The starting design is a helical minibinder of 69 residues, set against a bacterial DUF4926 domain-containing protein. All structures and binding outcomes here are computed rather than measured.

Target sequence: MDKTLNPYVVVRVLRLVGQADDYDGWGVNQRAPAVGDMGTLLDVLAAPGVADRYVVESSDGNGTTVWLGDFLADELEVVQTA

Starting design: SLEELLRRVLGPENAARAREAFERGPTEEQADELYRRVDRYVDAGGSPRDASIVFRVIKFMQRVAEAAR

Co-folded model of the target and the binder:
């Protein structure tokens, strides 16, 4: 039953190489992502000829969304598989 | 699912177009219309979290359009 990386994997932000609005949550973000933050992978967006984008949500201890953003693969590292 | 979320936020016709747009990308006018639908969803009481995720999908579709140029 082994599969490629599935949603809900826990990731850590290693670097931020995108534009600030790549990490804007359309009014839902309490703050922008920062290096060292951890979040849950919600989905992967892929199309031919375009770099994959990883949609990640970081939540506080109560489960409230701190930020949503999309990231390139090299901006993240896997911390925990689902 | 992402497909169901797109249908809920954008409506079934626009969700179907969004799927097709992954291959070609939207025009600027099409993207503007999709963003307006996200705004209307939230204005009508829809979840801002849902809207944020769909916003990410629309941005990705615009990247597809840029790459096709």
């Amino acid at each position: 039953m082994d599969k490629t990386l599935n949603p809900y994997v826990v990731v850590r932000v290693l670097r931020l190489v995108g534009q600030a609005d790549d990490y804007d949550g359309w009014g839902v973000n309490q703050r922008a992502p920062a290096v060292g933050d951890m979040g849950t992978l919600l989905d992967v967006l892929a199309a031919p000829g375009v770099a994959d984008r990883y949609v990640v949500e970081s939540s506080d201890g109560n489960g409230t969304t701190v930020w949503l953003g999309d990231f390139l693969a090299d901006e993240l590292e896997v911390v925990q598989t689902a | 699912s992402l497909e169901e979320l797109l249908r809920r936020v954008l409506g079934p016709e626009n969700a179907a177009r969004a799927r097709e747009a992954f291959e070609r990308g939207p025009t600027e006018e099409q993207a503007d219309e999709l963003y307006r639908r996200v705004d209307r969803y939230v204005d009508a009481g829809g979840s801002p979290r849902d809207a944020s995720i769909v916003f990410r999908v629309i941005k990705f579709m615009q990247r597809v359009a840029e790459a096709a140029r």

The binder's fourth helix makes most of the contacts. Its I53 and V57 rest on leucines in the target's strands, F60 lies against the target's L45 to R53 stretch, and several basic side chains pair with target acids. The third and fourth helices together surround the target's loop residue W26. Each trial makes swaps in the binder, starting from the baseline, the best design so far.

Trial 1 swaps V to I at position 38, R to F at 49 and R to Y at 63. V38 touches target W26, while R49 pairs with target E57 and R63 with target D22 and D70. If these were the only differences from the baseline, would binding remain the same?

Result: Yes, it is predicted to stay about the same. I38 keeps its partner, F49 lies on target L42, E57 and L68, and Y63 leans on target R53. New packing may offset the lost salt bridges.

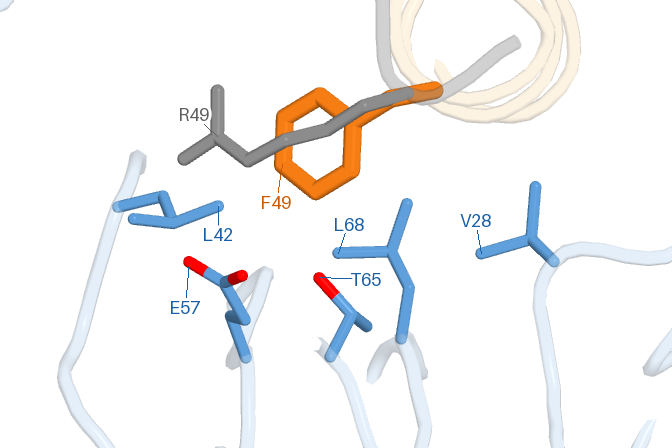
R to F at position 49, with the old side chain gray, the new one orange, and target residues including L42, E57 and L68 blue. Each close-up shows one of several predicted models, with close polar atoms joined by dashes; the text goes by what most predictions agree on, which may be fewer bonds.

Trial 2 swaps S to A at position 52 and F to E at 60. S52 hydrogen-bonds to the backbone of target G25, and F60 nestles among target L45, A46, A47, V50 and R53. Could this cost the binder some grip?

Result: Yes, the predicted grip loosens greatly, and no reliable bound arrangement emerges. A charged glutamate probably suits that largely nonpolar patch poorly.

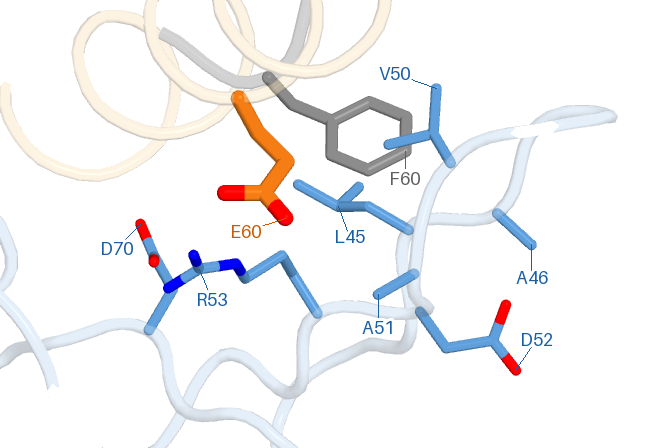
F to E at position 60, overlaid on the baseline's pose near target L45, V50 and R53.

Trial 3 swaps A to I at position 51, beside target W26, and R to H at 63, the partner of target D22 and D70. True or false: this variant binds less tightly than the baseline?

Result: True, it is predicted to bind less tightly. I51 still meets target W26, H63 only grazes target V50 and R53, and binder I53 leaves target L42. The bulkier I51 may nudge the helix, but the swaps' effects cannot be separated.

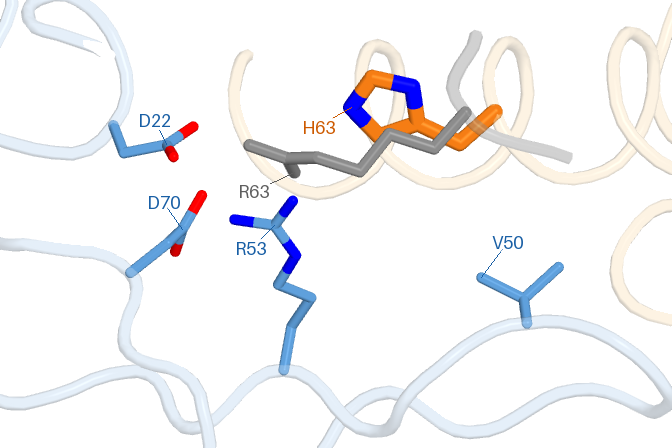
R to H at position 63, with target D22, V50, R53 and D70.

Trial 4 swaps F to L at position 22, R to K at 49 and F to K at 60. F22 brushes target A47, R49 pairs with target E57, and F60 covers the target's L45 patch. I'm worried this might wreck binding. Should I be?

Result: Yes, binding is predicted to worsen sharply, and the binder cannot be placed with confidence. Trading the ring at 60 for a flexible, charged chain is a likely cause.

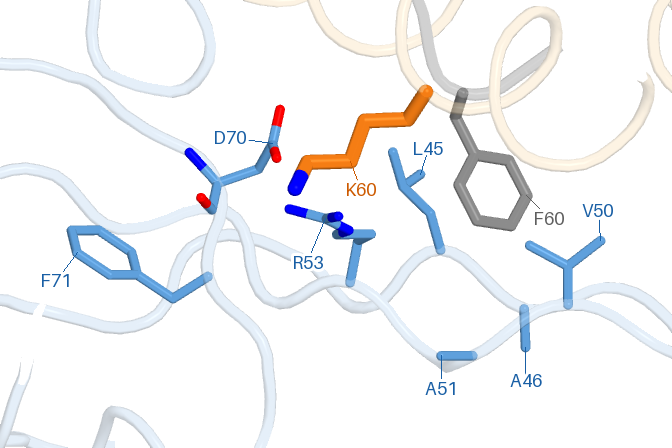
F to K at position 60, overlaid on the baseline's pose near target L45, V50 and R53.

Trial 5 swaps F to P at position 22 and F to I at 60, where the old rings respectively skim and press on target A47. Does this leave binding better or worse?

Result: Far worse in the prediction, with no dependable pose. Isoleucine is nonpolar, so greasiness alone may not suffice at 60, though proline could also disrupt the binder's second helix.

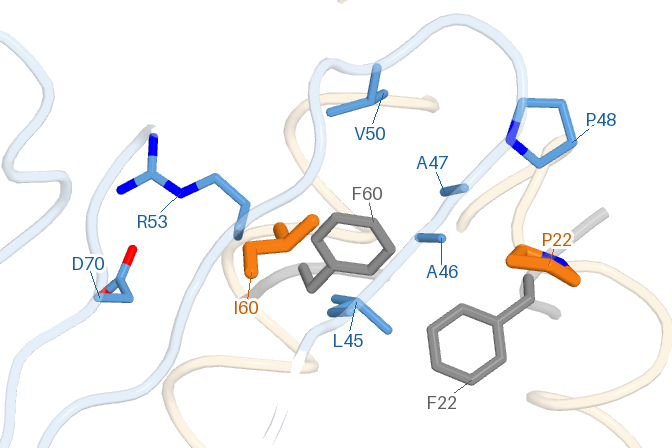
F to I at position 60 and F to P at 22, with target L45, A47, P48 and V50.

Trial 6 swaps A to I at position 31, V to A at 42 and D to E at 50. Of these, only V42 steadily touches the target, at W26. With just these differences, would binding remain the same?

Result: Yes, modelled binding is roughly unchanged. A42 hardly reaches target W26, I31 and E50 make no steady contact, and binder L2 settles on target D43. The valine's contact seems dispensable.

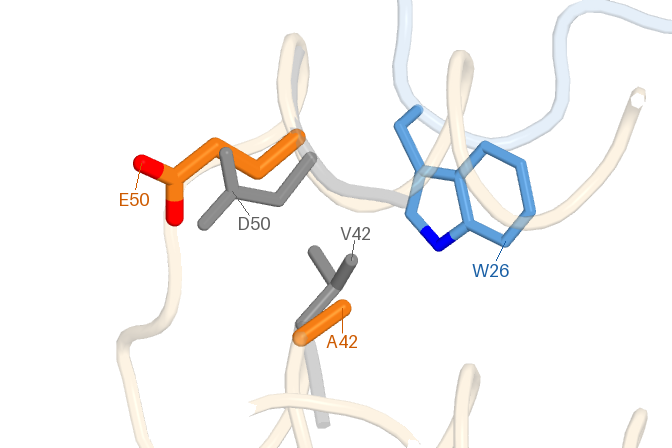
V to A at position 42 and D to E at 50, with target W26.

Trial 7 swaps K to E at position 59, F to Y at 60 and R to D at 63. K59 engages target D21 and D22, F60 the target's L45 patch, and R63 target D22, R53 and D70. Could the binder lose some grip?

Result: No, the predicted grip stays much as before. Y60 keeps the ring's packing and adds hydrogen bonds to the backbone of target L45, A47 and A51. These may compensate for E59 and D63, which largely let go of the target.

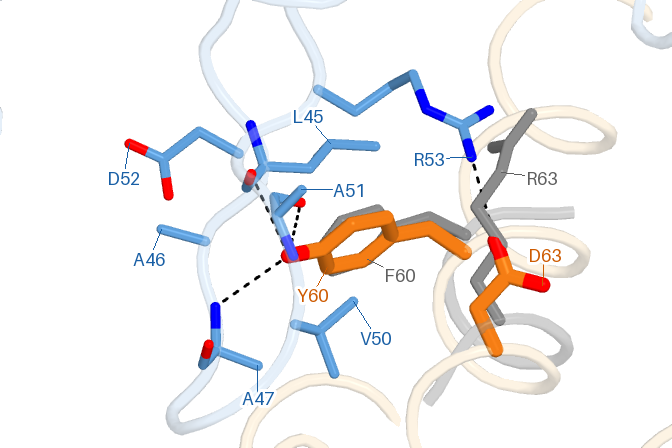
F to Y at position 60 and R to D at 63, with target L45, A47, V50 and A51.

Trial 8 swaps S to A at position 52, which bonds to target G25, and F to R at 55, which rests on target W26. True or false: this variant binds less tightly?

Result: False; computed binding is roughly equal. A52 meets target V28 and R55 lies along target W26, though binder R63 loses its bridge to target D70. Alanine being tolerated here suggests that position 60 drove the drop in trial 2.

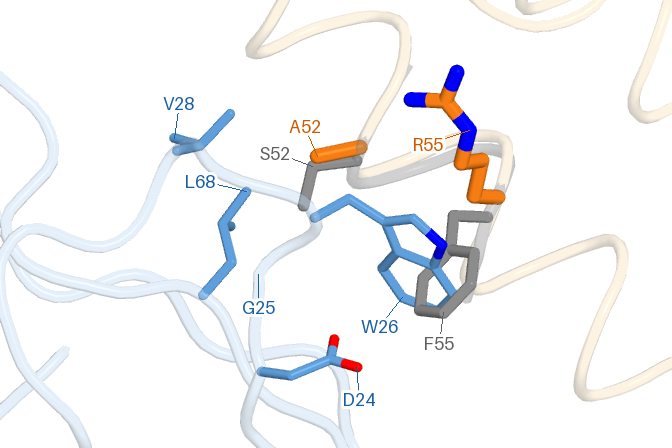
S to A at position 52 and F to R at 55, with target G25, W26 and V28.

Trial 9 swaps D to Y at position 39, R to V at 56 and F to V at 60. D39 touches target W26, R56 reaches target D22 to D24, G69 and D70, and F60 fills the target's L45 patch. Should I worry about binding?

Result: Yes, it is predicted to fall steeply, leaving no trustworthy pose. Valine is probably too small to replace the ring at 60, and the other swaps may contribute.

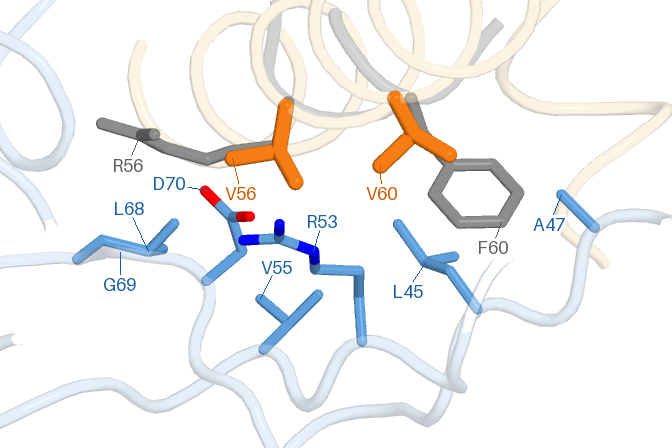
R to V at position 56 and F to V at 60, with target L45, R53, G69 and D70.

Trial 10 swaps I to L at position 53, which sits on target L42 and L68, and R to E at 56, which forms a salt bridge with target D70. Tell me, is binding better or worse?

Result: Neither; predicted binding looks about equal. L53 keeps only target L68. E56 hydrogen-bonds to the backbone of target D70 despite their like charges, while binder S52 and F55 gain packing on target V28 and G25. A positive charge at 56 appears optional.

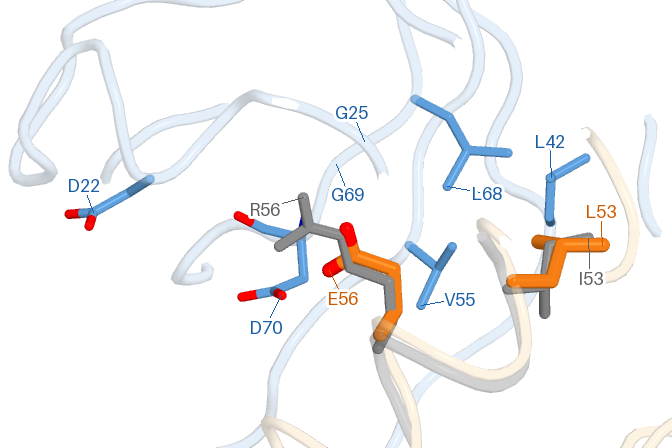
R to E at position 56 and I to L at 53, with target L42, L68 and D70.

Trial 11 swaps L to F at position 2, F to V at 60 and A to K at 67. L2 skims target D43 and L45, F60 occupies the target's L45 patch, and A67 brushes target G49 and V50. With nothing else changed, would binding remain the same?

Result: No, it is expected to decrease greatly, and the binder's placement becomes uncertain. Losing the ring at 60 is again a suspect, although the bulkier F2 could matter too.

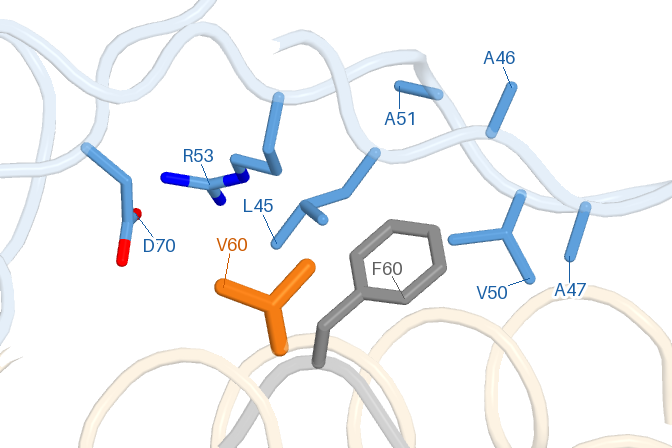
F to V at position 60, overlaid on the baseline's pose near target L45, A47 and V50.

Trial 12 swaps V to I at position 38, I to M at 53 and F to K at 60. The old residues contact the target's W26, its L42 and L68, and its L45 patch, respectively. Could this cost some grip?

Result: Yes, the modelled grip is far looser, with no convincing pose. I38 is tolerated in trial 1, so suspicion falls on the lysine, without clearing M53.

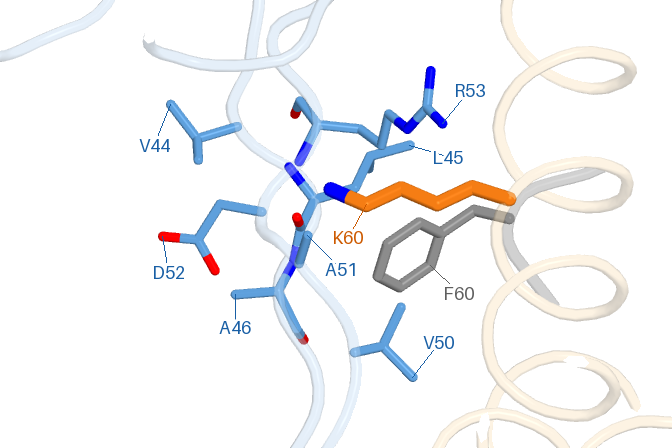
F to K at position 60, overlaid on the baseline's pose near target L45, A46 and V50.

Trial 13 swaps F to S at position 60 and A to Y at 67, which touch target V50 firmly and faintly, respectively. True or false: this variant binds less tightly?

Result: True, predicted binding is much weaker, and no clear pose emerges. Small, polar serine presumably leaves the ring's patch uncovered.

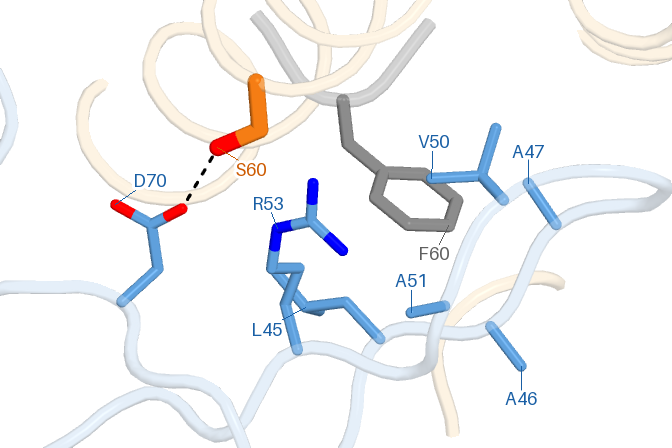
F to S at position 60, with target L45, A47, V50 and R53.

Trial 14 swaps R to H at position 56 and K to R at 59. R56 bonds to the backbone of target D22 and D24 and pairs with target D70, while K59 holds target D21 and D22. I'm worried this might wreck binding. Should I be?

Result: No, binding is predicted to improve, and this variant becomes the baseline. H56 lies against target G69 and D70, hydrogen-bonding to the latter, while R59 has no steady partner. Binder L2 and S52 gain contacts with target D43 and V28. The compact histidine may fit this strand better, though neither swap is tested alone.

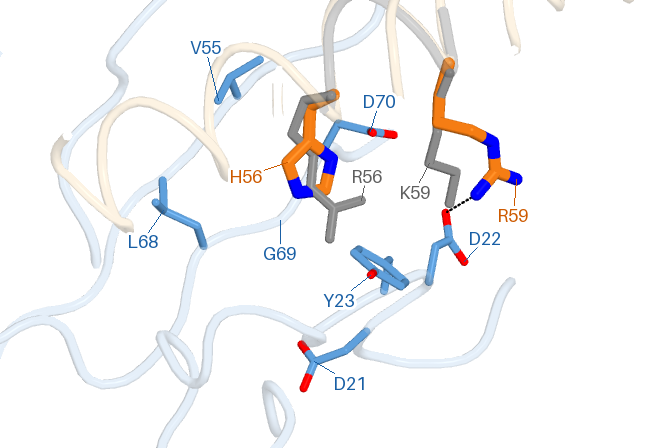
R to H at position 56 and K to R at 59, with target D21, D22, G69 and D70.

Trial 15 swaps D to E at position 39, S to F at 52 and M to L at 61. In the new baseline, D39 hydrogen-bonds to target W26, S52 touches target V28, and M61 has no steady target contact. Does this leave binding better or worse?

Result: Better, by prediction, and all three swaps join the baseline. F52 spreads across target Y23, G25, W26, V28, N29 and L68. E39 both bonds to and rests against target W26, binder H56 gains target L68, and L61 remains unengaged. The new ring, filling space between the target's loop and strand, is the likeliest contributor.

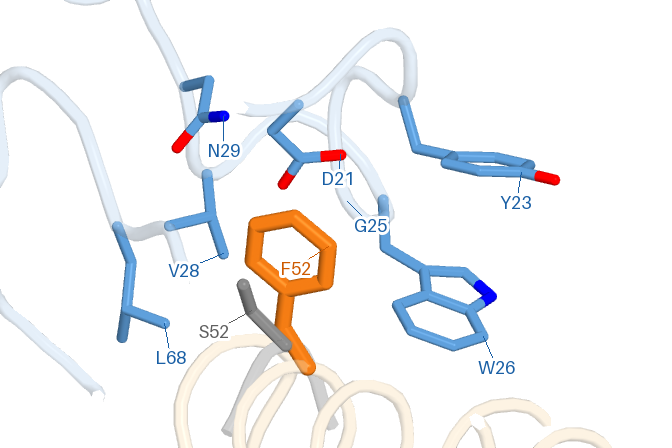
S to F at position 52, with target Y23, W26, V28, N29 and L68.

Trial 16 swaps I to K at position 53, H to K at 56 and R to H at 59. I53 covers target L42 and L68, H56 lies along target L68 to D70, and R59 now pairs with target D21 and D70. If only these changed, would binding remain the same?

Result: No, computed binding decreases greatly, with no reliable pose. Lysine against two leucines may bury a charge, and the other swaps may cost polar contacts.

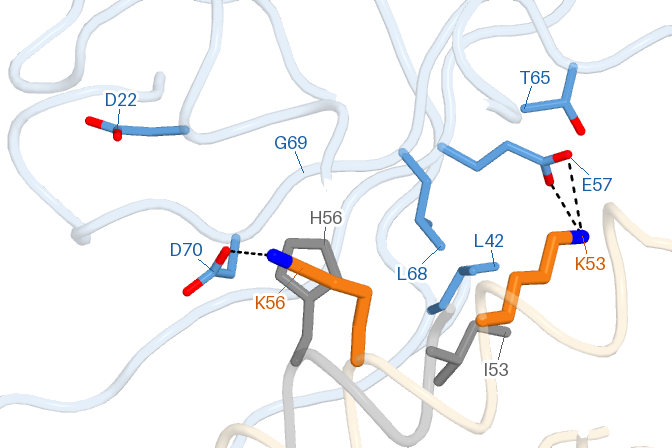
H to K at position 56 and I to K at 53, with target L42, L68 and D70.

Trial 17 swaps L to F at position 2, which touches target D43, and V to A at 38, which touches target W26. Could the binder lose some grip?

Result: Yes, the predicted grip loosens greatly. Both contacts survive and F2 also reaches target L45, but binder V57 loses that leucine, and binder F52 and F55 lose target Y23. The larger F2 or smaller A38 may shift how the fourth helix sits.

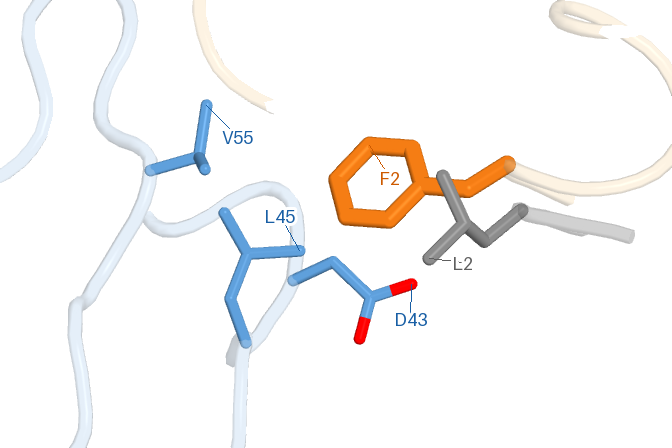
L to F at position 2, with target D43, L45 and V55.

The best design comes from trial 15 and is predicted to bind far better than the start, with a confidently modelled interface. It carries D to E at position 39, S to F at 52, R to H at 56, K to R at 59 and M to L at 61.

Final design: SLEELLRRVLGPENAARAREAFERGPTEEQADELYRRVERYVDAGGSPRDAFIVFHVIRFLQRVAEAAR

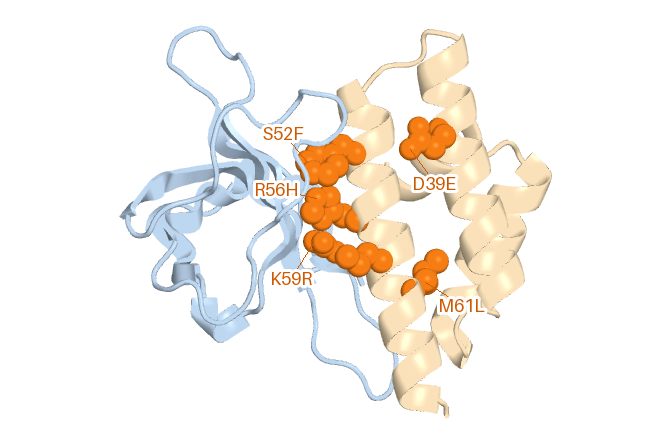
The final complex, with the target pale blue, the binder pale orange, and side chains that differ from the start as orange spheres.

For this target, the predictions favor two aromatic anchors on the binder's fourth helix: phenylalanine or tyrosine at 60 for the target's L45 patch, and phenylalanine at 52 between the target's W26 loop and L68. They also favor isoleucine or leucine at 53, histidine at 56 together with arginine at 59 near target D70, and side chains at 38, 39 and 55 that enclose target W26. The starting salt bridges appear replaceable. The clearest thing to avoid is a nonaromatic residue at 60. Lysines at 53 and 56, phenylalanine at 2 with alanine at 38, and isoleucine at 51 with histidine at 63 also accompany weaker predicted binding, though each is seen only in combination.